Mutating a minibinder against the transcriptional regulator TtuA

The binder covered a patch of TtuA, an HTH-type transcriptional regulator from Pseudomonadota, formed mostly by helices and loops. Valine, leucine, isoleucine and proline side chains made much of this surface nonpolar, and arginines and acidic residues lay alongside them. All the complexes described here were modelled, and each binding outcome is a prediction drawn from those models, with nothing measured.

Target sequence: MDRIVAAKVLLKTVERGSASAAAEELGMSRAMASRYIAAMEDWSGTRLLHRTTRQLSLTSAGERVLDMCREIVRVADAVREVASHAETPHGLLRVTAPAILAEAQLIPLLADFADVYPRIKVDLQISDRTIDLVQDRIDLAIRIANRLDPSLIAKRLGQCSSLLYASPRYLEQYGIPSGPEDLGSHRCLTYTHLGGTEWSLRNFESQIVTSVEGTFQTNDAVALRRAALSGLGIAMLPRFAADQEVRTGNLVVVLPAWQPATLGIHALYVSRKHLPMAARVLIDFLATRLPDL

Starting binder sequence: RRYPPGRFRIRLRFFVRHRRGADLDRIARDLDAFVATALFYIRYIIRKGGGDDDIRRLLLIIREKVRAWNPDVEVVGIDLTITPL

Computed backbone of the complex, before any changes:
């Protein structure tokens, strides 16, 4: 009736899709794995799994308990790590990330991270520019991009979708584009550093690249969003950064039949061998908790 | 049919089917954004002298976009009412 073992058994059962596969991986009998799952249900006071035909599925309570089991196992592993090594995760961790992602997603997650690892101090440097991690003494960069520096090690954290947006005020003054070919006669707000004057857009059946231009360019997506809100033109923005403004009527989706490319969200670092423990635990924390956007 | 000049009350409801276990709060937020977009374009179409065919084409685009952008949800029906004020 070891509750940590029971949490491991539940996690592995859901991961592998059967109690038998979990038992084999954990080095116990199938009967013992079933007993641990029953112990978890007894401990929680409710059923956690549906065992209907040939497939396991979680109950609503099971989904919540599984998240807690993940945390139980992680903390239990941290206890053994402390006993086996000289140090718990601590120290200063220097992280860089785009402002738009930090504002909407990363900082709330870092608040949760601080509860789990209170001895790690995070120095968050907001930048959308190209970063030399060694020169700038950055342990970890979070980046929204599909082209990554090949000299860096990348861990995928998730992805995000983008749309085109403009304010109602802009559209009232300049008209609403009917297709991507109309973007050439509009003020398009462009993003610098590897400045995109070509937007790749797809609809259900085709993909096109269209040239865009305008009188405003910025290297920061928060500034880009503010420019769109102020009526300066049409911007390509991540949905997570702009959808609230659409719900409130401050932005409108432009060319709703068309979509920009989905972008990956990655953690970037120089060396797997010399990666600080603090950086490793943050990467793992983000990889399990950052939703697809 | 085409809509005369004037003010209108517009009610738009999407009926959806979603995958079991989907994030319902995320689905609701996504749909609210698409509804807001649709309402803006419907008002624009009416103001420019457009009619039901223009609105129908818009709603087909929005329906396809919802399917493409959120695989957990499908729009299975749309209820639109346009009433003079």
């Amino acid at each position: 009736m070891d509750r940590i073992v029971a949490a491991k058994v539940l996690l592995k059962t859901v991961e592998r899709g059967s109690a038998s596969a979990a038992a084999e991986e954990l080095g116990m009998s199938r009967a013992m794995a079933s007993r641990y799952i029953a112990a978890m249900e007894d401990w929680s006071g409710t059923r956690l799994l549906h065992r209907t035909t040939r497939q396991l599925s979680l109950t609503s309570a099971g989904e919540r308990v599984l998240d807690m089991c993940r945390e139980i196992v992680r903390v239990a592993d941290a206890v053994r790590e402390v006993a086996s090594h000289a140090e718990t995760p601590h120290g200063l961790l220097r992280v860089t990330a785009p402002a738009i992602l930090a504002e909407a997603q990363l900082i709330p997650l870092l608040a949760d991270f601080a509860d789990v690892y209170p001895r790690i101090k995070v120095d968050l440097q907001i930048s959308d520019r190209t970063i030399d991690l060694v020169q700038d003494r950055i342990d970890l960069a979070i980046r929204i991009a599909n082209r990554l520096d090949p000299s860096l090690i990348a861990k995928r954290l998730g992805q995000c979708s983008s749309l085109l947006y403009a304010s109602p005020r802009y559209l009232e003054q300049y008209g609403i584009p009917s297709g991507p070919e109309d973007l050439g006669s509009h003020r398009c707000l462009t993003y610098t550093h590897l400045g995109g004057t070509e937007w790749s857009l797809r609809n259900f059946e085709s993909q096109i690249v269209t040239s865009v231009e305008g009188t405003f360019q910025t290297n920061d997506a928060v500034a880009l969003r503010r420019a769109a809100l102020s009526g300066l033109g049409i911007a390509m923005l991540p949905r997570f950064a702009a959808d609230q403004e659409v719900r409130t009527g401050n932005l409108v989706v432009v060319l709703p039949a068309w979509q920009p490319a989905t972008l990956g969200i990655h953690a970037l670092y120089v060396s797997r061998k010399h990666l600080p423990m603090a950086a490793r635990v943050l990467i793992d924390f983000l990889a399990t908790r950052l939703p697809d956007l | 049919r085409r809509y005369p000049p004037g003010r209108f009350r517009i009610r738009l409801r999407f009926f959806v089917r979603h995958r079991r276990g989907a994030d319902l709060d995320r689905i609701a937020r996504d749909l609210d954004a698409f509804v807001a977009t649709a309402l803006f374009y419907i008002r624009y179409i009416i103001r420019k002298g457009g009619g039901d065919d223009d609105i129908r084409r818009l709603l087909l685009i929005i329906r396809e976009k919802v399917r493409a952008w959120n695989p957990d949800v499908e729009v299975v029906g749309i209820d639109l009412t346009i009433t003079p004020l």

The 85-residue binder met the target mainly through its first helix, with further contacts from its second. Each round made one mutation in the parent sequence, meaning the best design up to that point, and compared the variant with it.

The first round made T37->L in the binder's first helix, where the threonine only grazed target V246 and V253. The calculation strongly disfavored the mutation. The variant could not be placed on the target with confidence, so it had no reliable contacts to examine. Leucine is chemically suited to a pair of valines, but it is larger than threonine, and there may have been too little room for it.

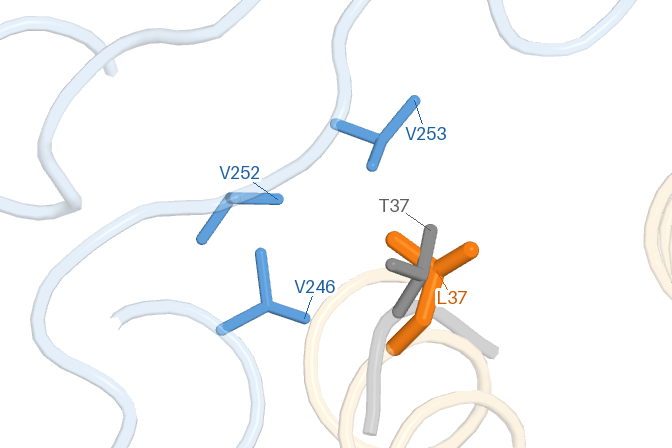
T37->L is shown near target V246, V252 and V253, with the old side chain in gray, the new one in orange and target residues in blue. The close-ups each come from a single predicted structure, whose polar contacts are dashed; the description keeps to bonds found in a majority of the models.

Further along the same helix, F40->D replaced a ring that lay against target P168, L171, I176 and V252. The modelled interaction became far weaker, and no dependable bound arrangement emerged. Aspartate probably lost the ring's nonpolar contacts while bringing a charge into a site that could not make up for the water it would have to shed.

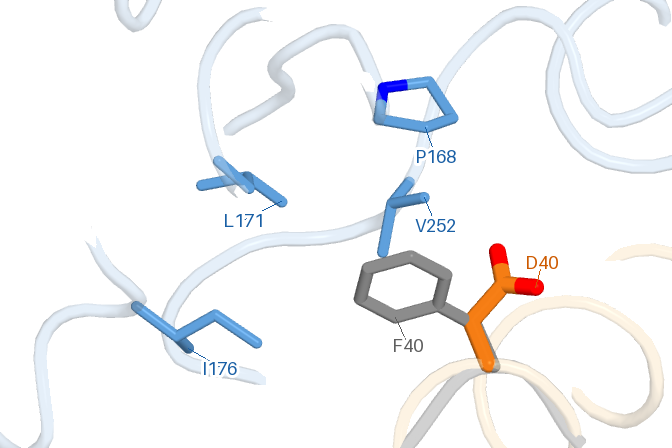
F40->D is shown with target P168, L171, I176 and V252, with the variant laid onto the earlier design's pose.

The mutation R26->H changed a first-helix arginine that had no consistent contact with the target. The prediction was essentially unchanged, and the parent sequence was kept. The histidine brushed target D292, while binder W69 lost its contact with target L163. Position 26 seemed too peripheral for this exchange to matter much.

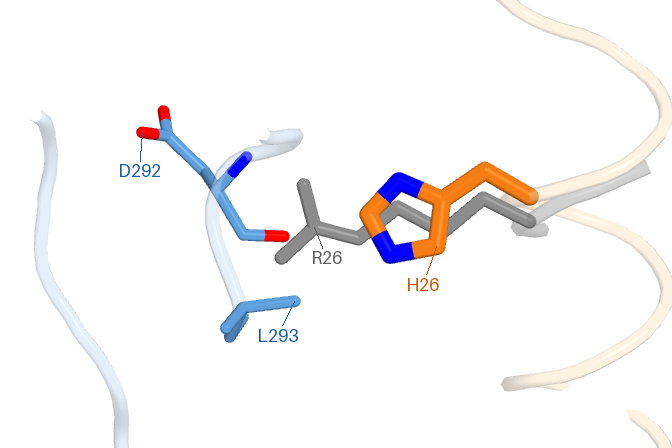
R26->H is shown beside target D292 and L293.

Next came Y44->R, at a first-helix tyrosine that rested on target I176. This variant was heavily disfavored, and the model gave no trustworthy placement for it. A likely reason was that a charged side chain made a poor cover for the nonpolar isoleucine, even with the acidic target E172 in the vicinity.

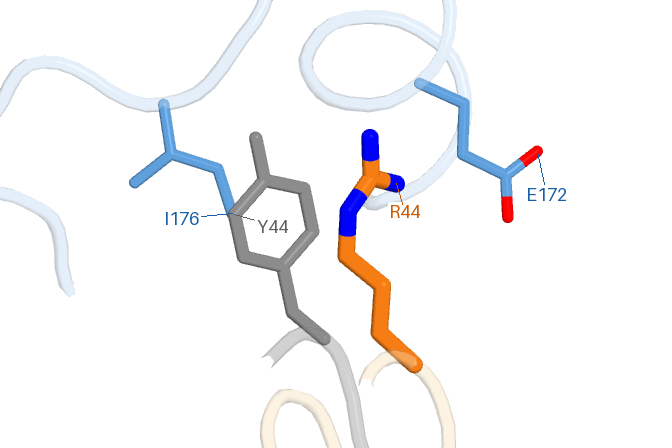
Y44->R is shown with target E172 and I176.

In A33->V, the original first-helix alanine touched only target V246. The modelled interaction grew much stronger, and the variant became the parent sequence. Valine kept the V246 contact and also reached target D243 and R247, although binder K65 no longer lay against target A257. The two extra methyl groups probably filled space that alanine had left empty against the target helix. Charged residues, too, have carbon atoms on which a nonpolar neighbor can rest.

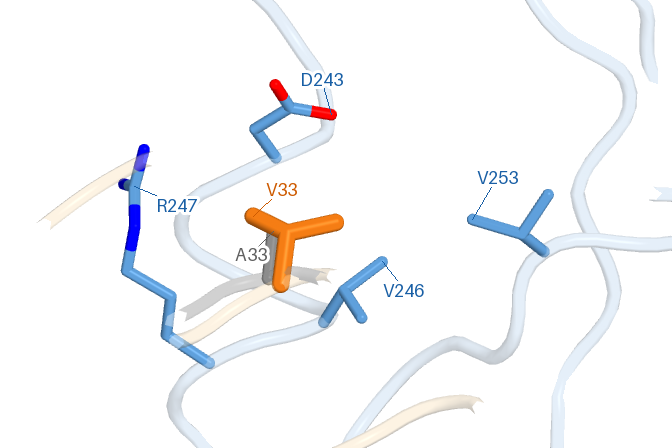
A33->V is shown among target D243, V246, R247 and V253.

With V33 in place, F8->Y added a hydroxyl to a ring in the binder's first strand that made no regular target contact. The calculation had no real preference, so F8 stayed. Tyrosine did not engage the target either, as might be expected of a conservative change away from the interface.

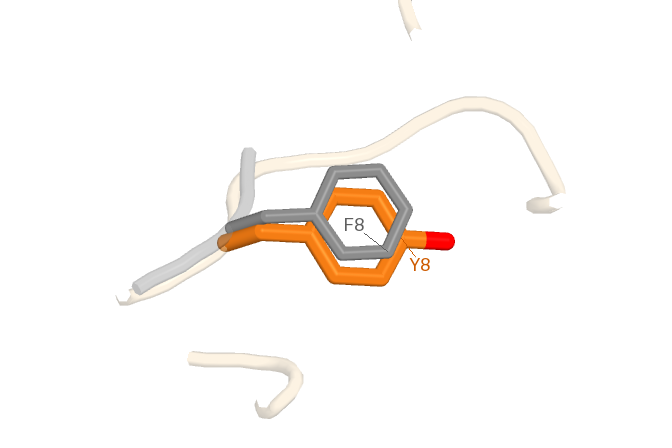
F8->Y is shown, with no target residue close enough to be drawn.

The mutation F34->A removed a first-helix ring that also lacked a lasting contact with the target. It was favored by the calculation, and A34 joined V33 in the parent sequence. Alanine made no steady contact of its own, and several were lost nearby: binder T37 with target V253, binder F40 with target P168, and binder Y41 with target V252. These changes did not explain the gain. Removing the ring may have altered how the helix settled within the binder.

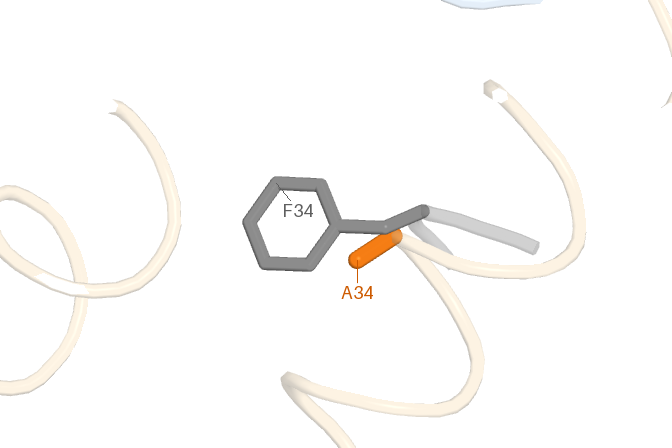
F34->A is shown, with no target residue near enough to appear.

In the second helix, I62->R replaced an isoleucine that made only glancing contact with target P256. A much weaker modelled interaction followed. Arginine did lie against P256, and binder F40 and Y41 regained their lost contacts, but binder I61 parted from target A257 and binder K65 lost a hydrogen bond to target Q259. This mixed picture hardly accounted for so large a drop. Possibly the isoleucine supported the binder's own nonpolar packing in a way that a long, charged side chain could not.

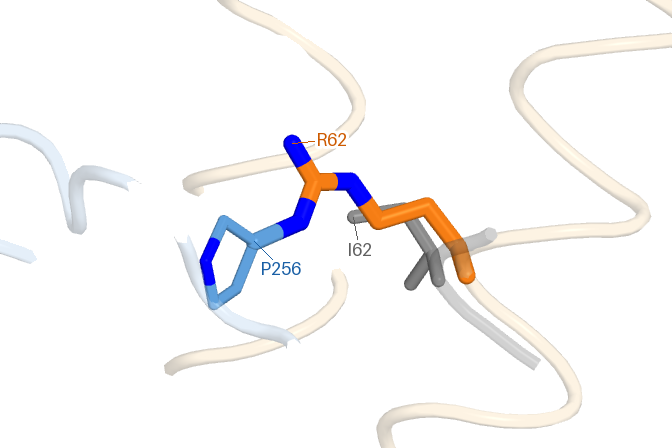
I62->R is shown at target P256, with the old binder laid onto the new pose.

The following round made V33->K, at the valine that sat against target D243, V246 and R247. The calculation disfavored lysine by a wide margin, and valine was retained. Lysine formed a salt bridge with D243 and still touched V246, but it lost R247 and brought its positive charge close to target R239. Repulsion and a poorer fit probably outweighed the salt bridge in a space that seemed best suited to a compact nonpolar group.

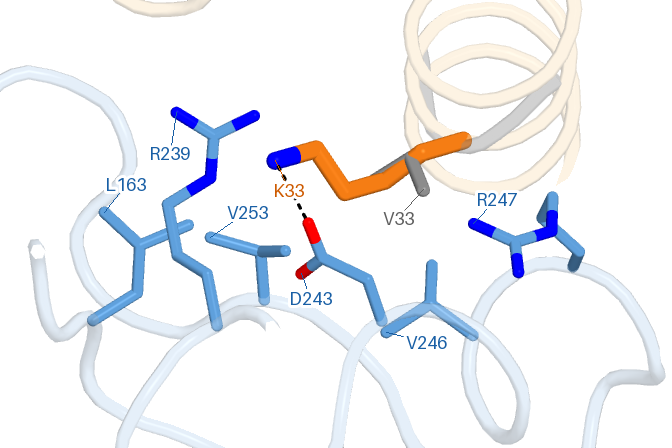
V33->K is shown with target R239, D243, V246 and R247, with the old binder laid onto the new pose.

In the parent sequence used for F40->S, the phenylalanine touched target L171, I176 and V252. The modelled interaction got weaker, so F40 remained. Serine reached only V252, and contacts gained elsewhere, such as a hydrogen bond from binder Y41 to the backbone of target L255, did not make up the difference. Together with the aspartate result, this suggested that the site called for a large nonpolar side chain.

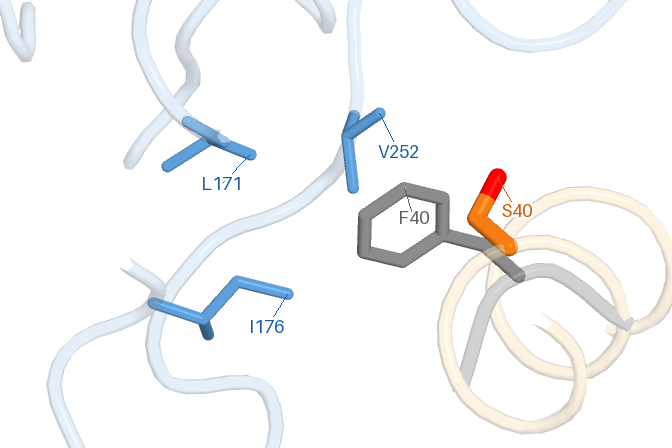
F40->S is shown with target L171, I176 and V252.

The mutation W69->I exchanged a second-helix tryptophan that by then leaned on target L163 and R239. The two versions came out about level in the calculation, and the parent sequence kept W69. Isoleucine held on to R239 but not L163, while binder I61 gained a contact with target P256 and binder K65 a hydrogen bond to its backbone. Those adjustments may have offset the loss of the large ring.

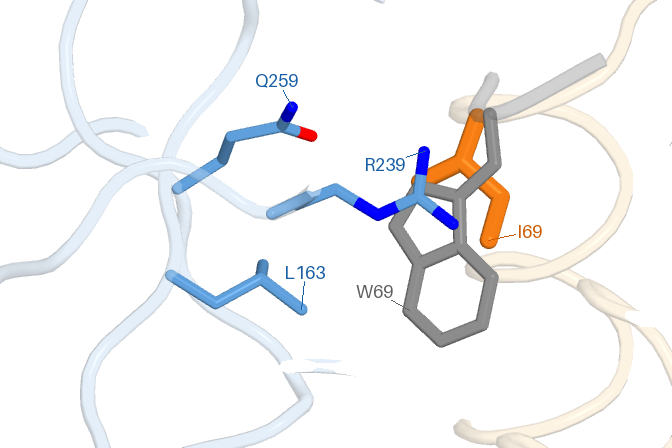
W69->I is shown with target L163, R239 and Q259.

One helical turn away, K65->A shortened a lysine that touched target P256 and formed a hydrogen bond with target Q259. The modelled interaction strengthened, and A65 was carried forward with V33 and A34. Alanine kept the P256 contact without the hydrogen bond. Binder T37, F40 and Y41 recovered their contacts with target V253, P168 and V252, respectively, although F40 left target I176 and binder I61 left target A257. The smaller residue may have let the helices seat better, and an exposed hydrogen bond from a flexible lysine is often worth little.

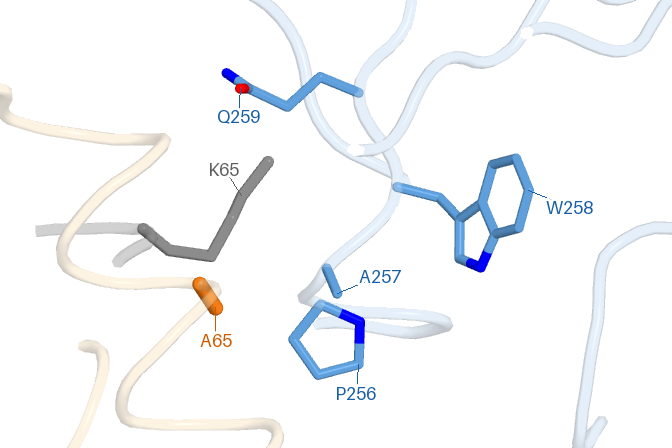
K65->A is shown with target P256, A257, W258 and Q259.

The mutation Y44->L returned to the tyrosine lying over target I176. It made no appreciable difference to the predicted interaction and was not adopted. Leucine covered I176 as well, while binder W69 gained a contact with target Q259 and binder Y41 lost one with target P256. Set beside the arginine variant, this implied that nonpolar character mattered more at position 44 than the ring or its hydroxyl.

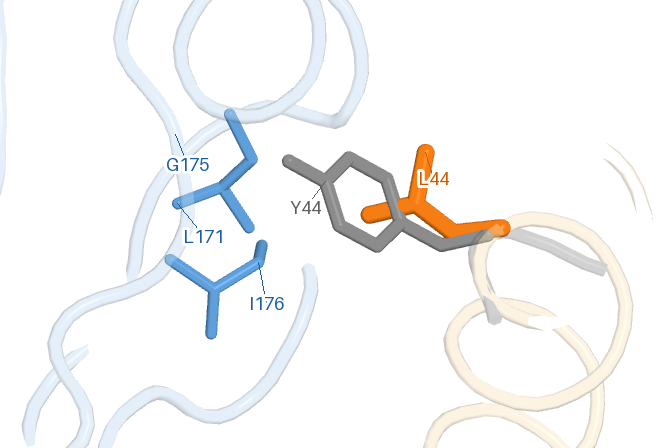
Y44->L is shown with target L171, G175 and I176.

With R29->E, the charge was reversed at a first-helix residue that lay against target R247 and made a backbone hydrogen bond to it. The modelled interaction stayed about as strong as before, leaving the parent sequence unchanged. Glutamate preserved both contacts but formed no salt bridge with R247, and binder R26 gained a hydrogen bond to the backbone of target D292. A bond made through the backbone would be expected to depend little on side-chain charge.

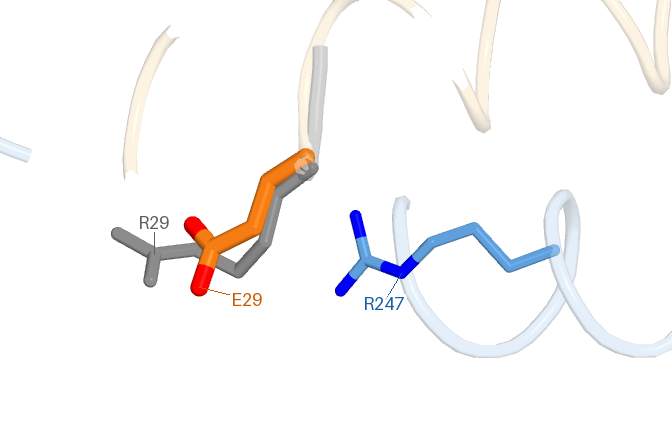
R29->E is shown next to target R247.

The mutation R29->D put a shorter acid in place of the same arginine, with its close contact and backbone hydrogen bond to target R247. Again the calculation was indifferent, and R29 stayed. Aspartate reproduced the contacts seen with glutamate, including the bond from binder R26 to target D292. The likeness of all three residues suggested that charge counted for little here, despite the neighboring target arginine.

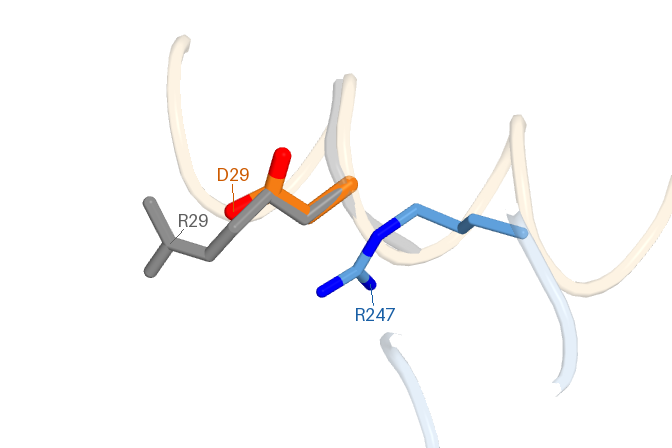
R29->D is shown next to target R247.

The best design of the series carried A33->V, F34->A and K65->A. Its modelled interaction was far stronger than that of the starting binder, and its interface was predicted with confidence.

Final binder sequence: RRYPPGRFRIRLRFFVRHRRGADLDRIARDLDVAVATALFYIRYIIRKGGGDDDIRRLLLIIREAVRAWNPDVEVVGIDLTITPL

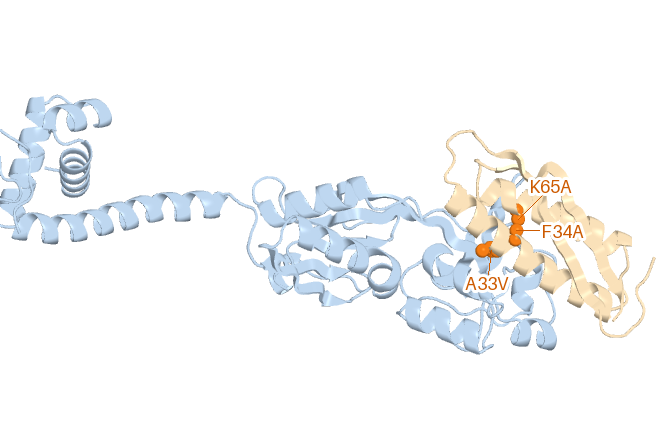
The whole final complex is shown with the target in pale blue, the binder in pale orange and the side chains that differ from the start as orange spheres.

Against this surface of TtuA, the predictions favored a largely nonpolar first-helix face with side chains sized to their sites. That meant a compact valine at binder position 33 against target D243, V246 and R247, a small residue such as threonine at 37 by target V253, a large nonpolar ring at 40 against target P168, L171 and V252, and tyrosine or leucine at 44 over target I176. Binder Y41 added nonpolar contacts and a hydrogen bond to the backbone of target V253, and binder D30 and R47 formed salt bridges with target R239 and E172, though none of these three was varied.

Along the second helix, the calculation preferred isoleucine at 62 and alanine at 65 beside target P256, and accepted tryptophan or isoleucine at 69. It also favored alanine at 34, off the interface, and was indifferent to the changes tried at 8, 26 and 29. The choices to avoid, by these predictions, were the added bulk of leucine at 37, a small polar or acidic residue at 40, and a long, positively charged side chain at 33, 44 or 62, even where a salt bridge was within reach.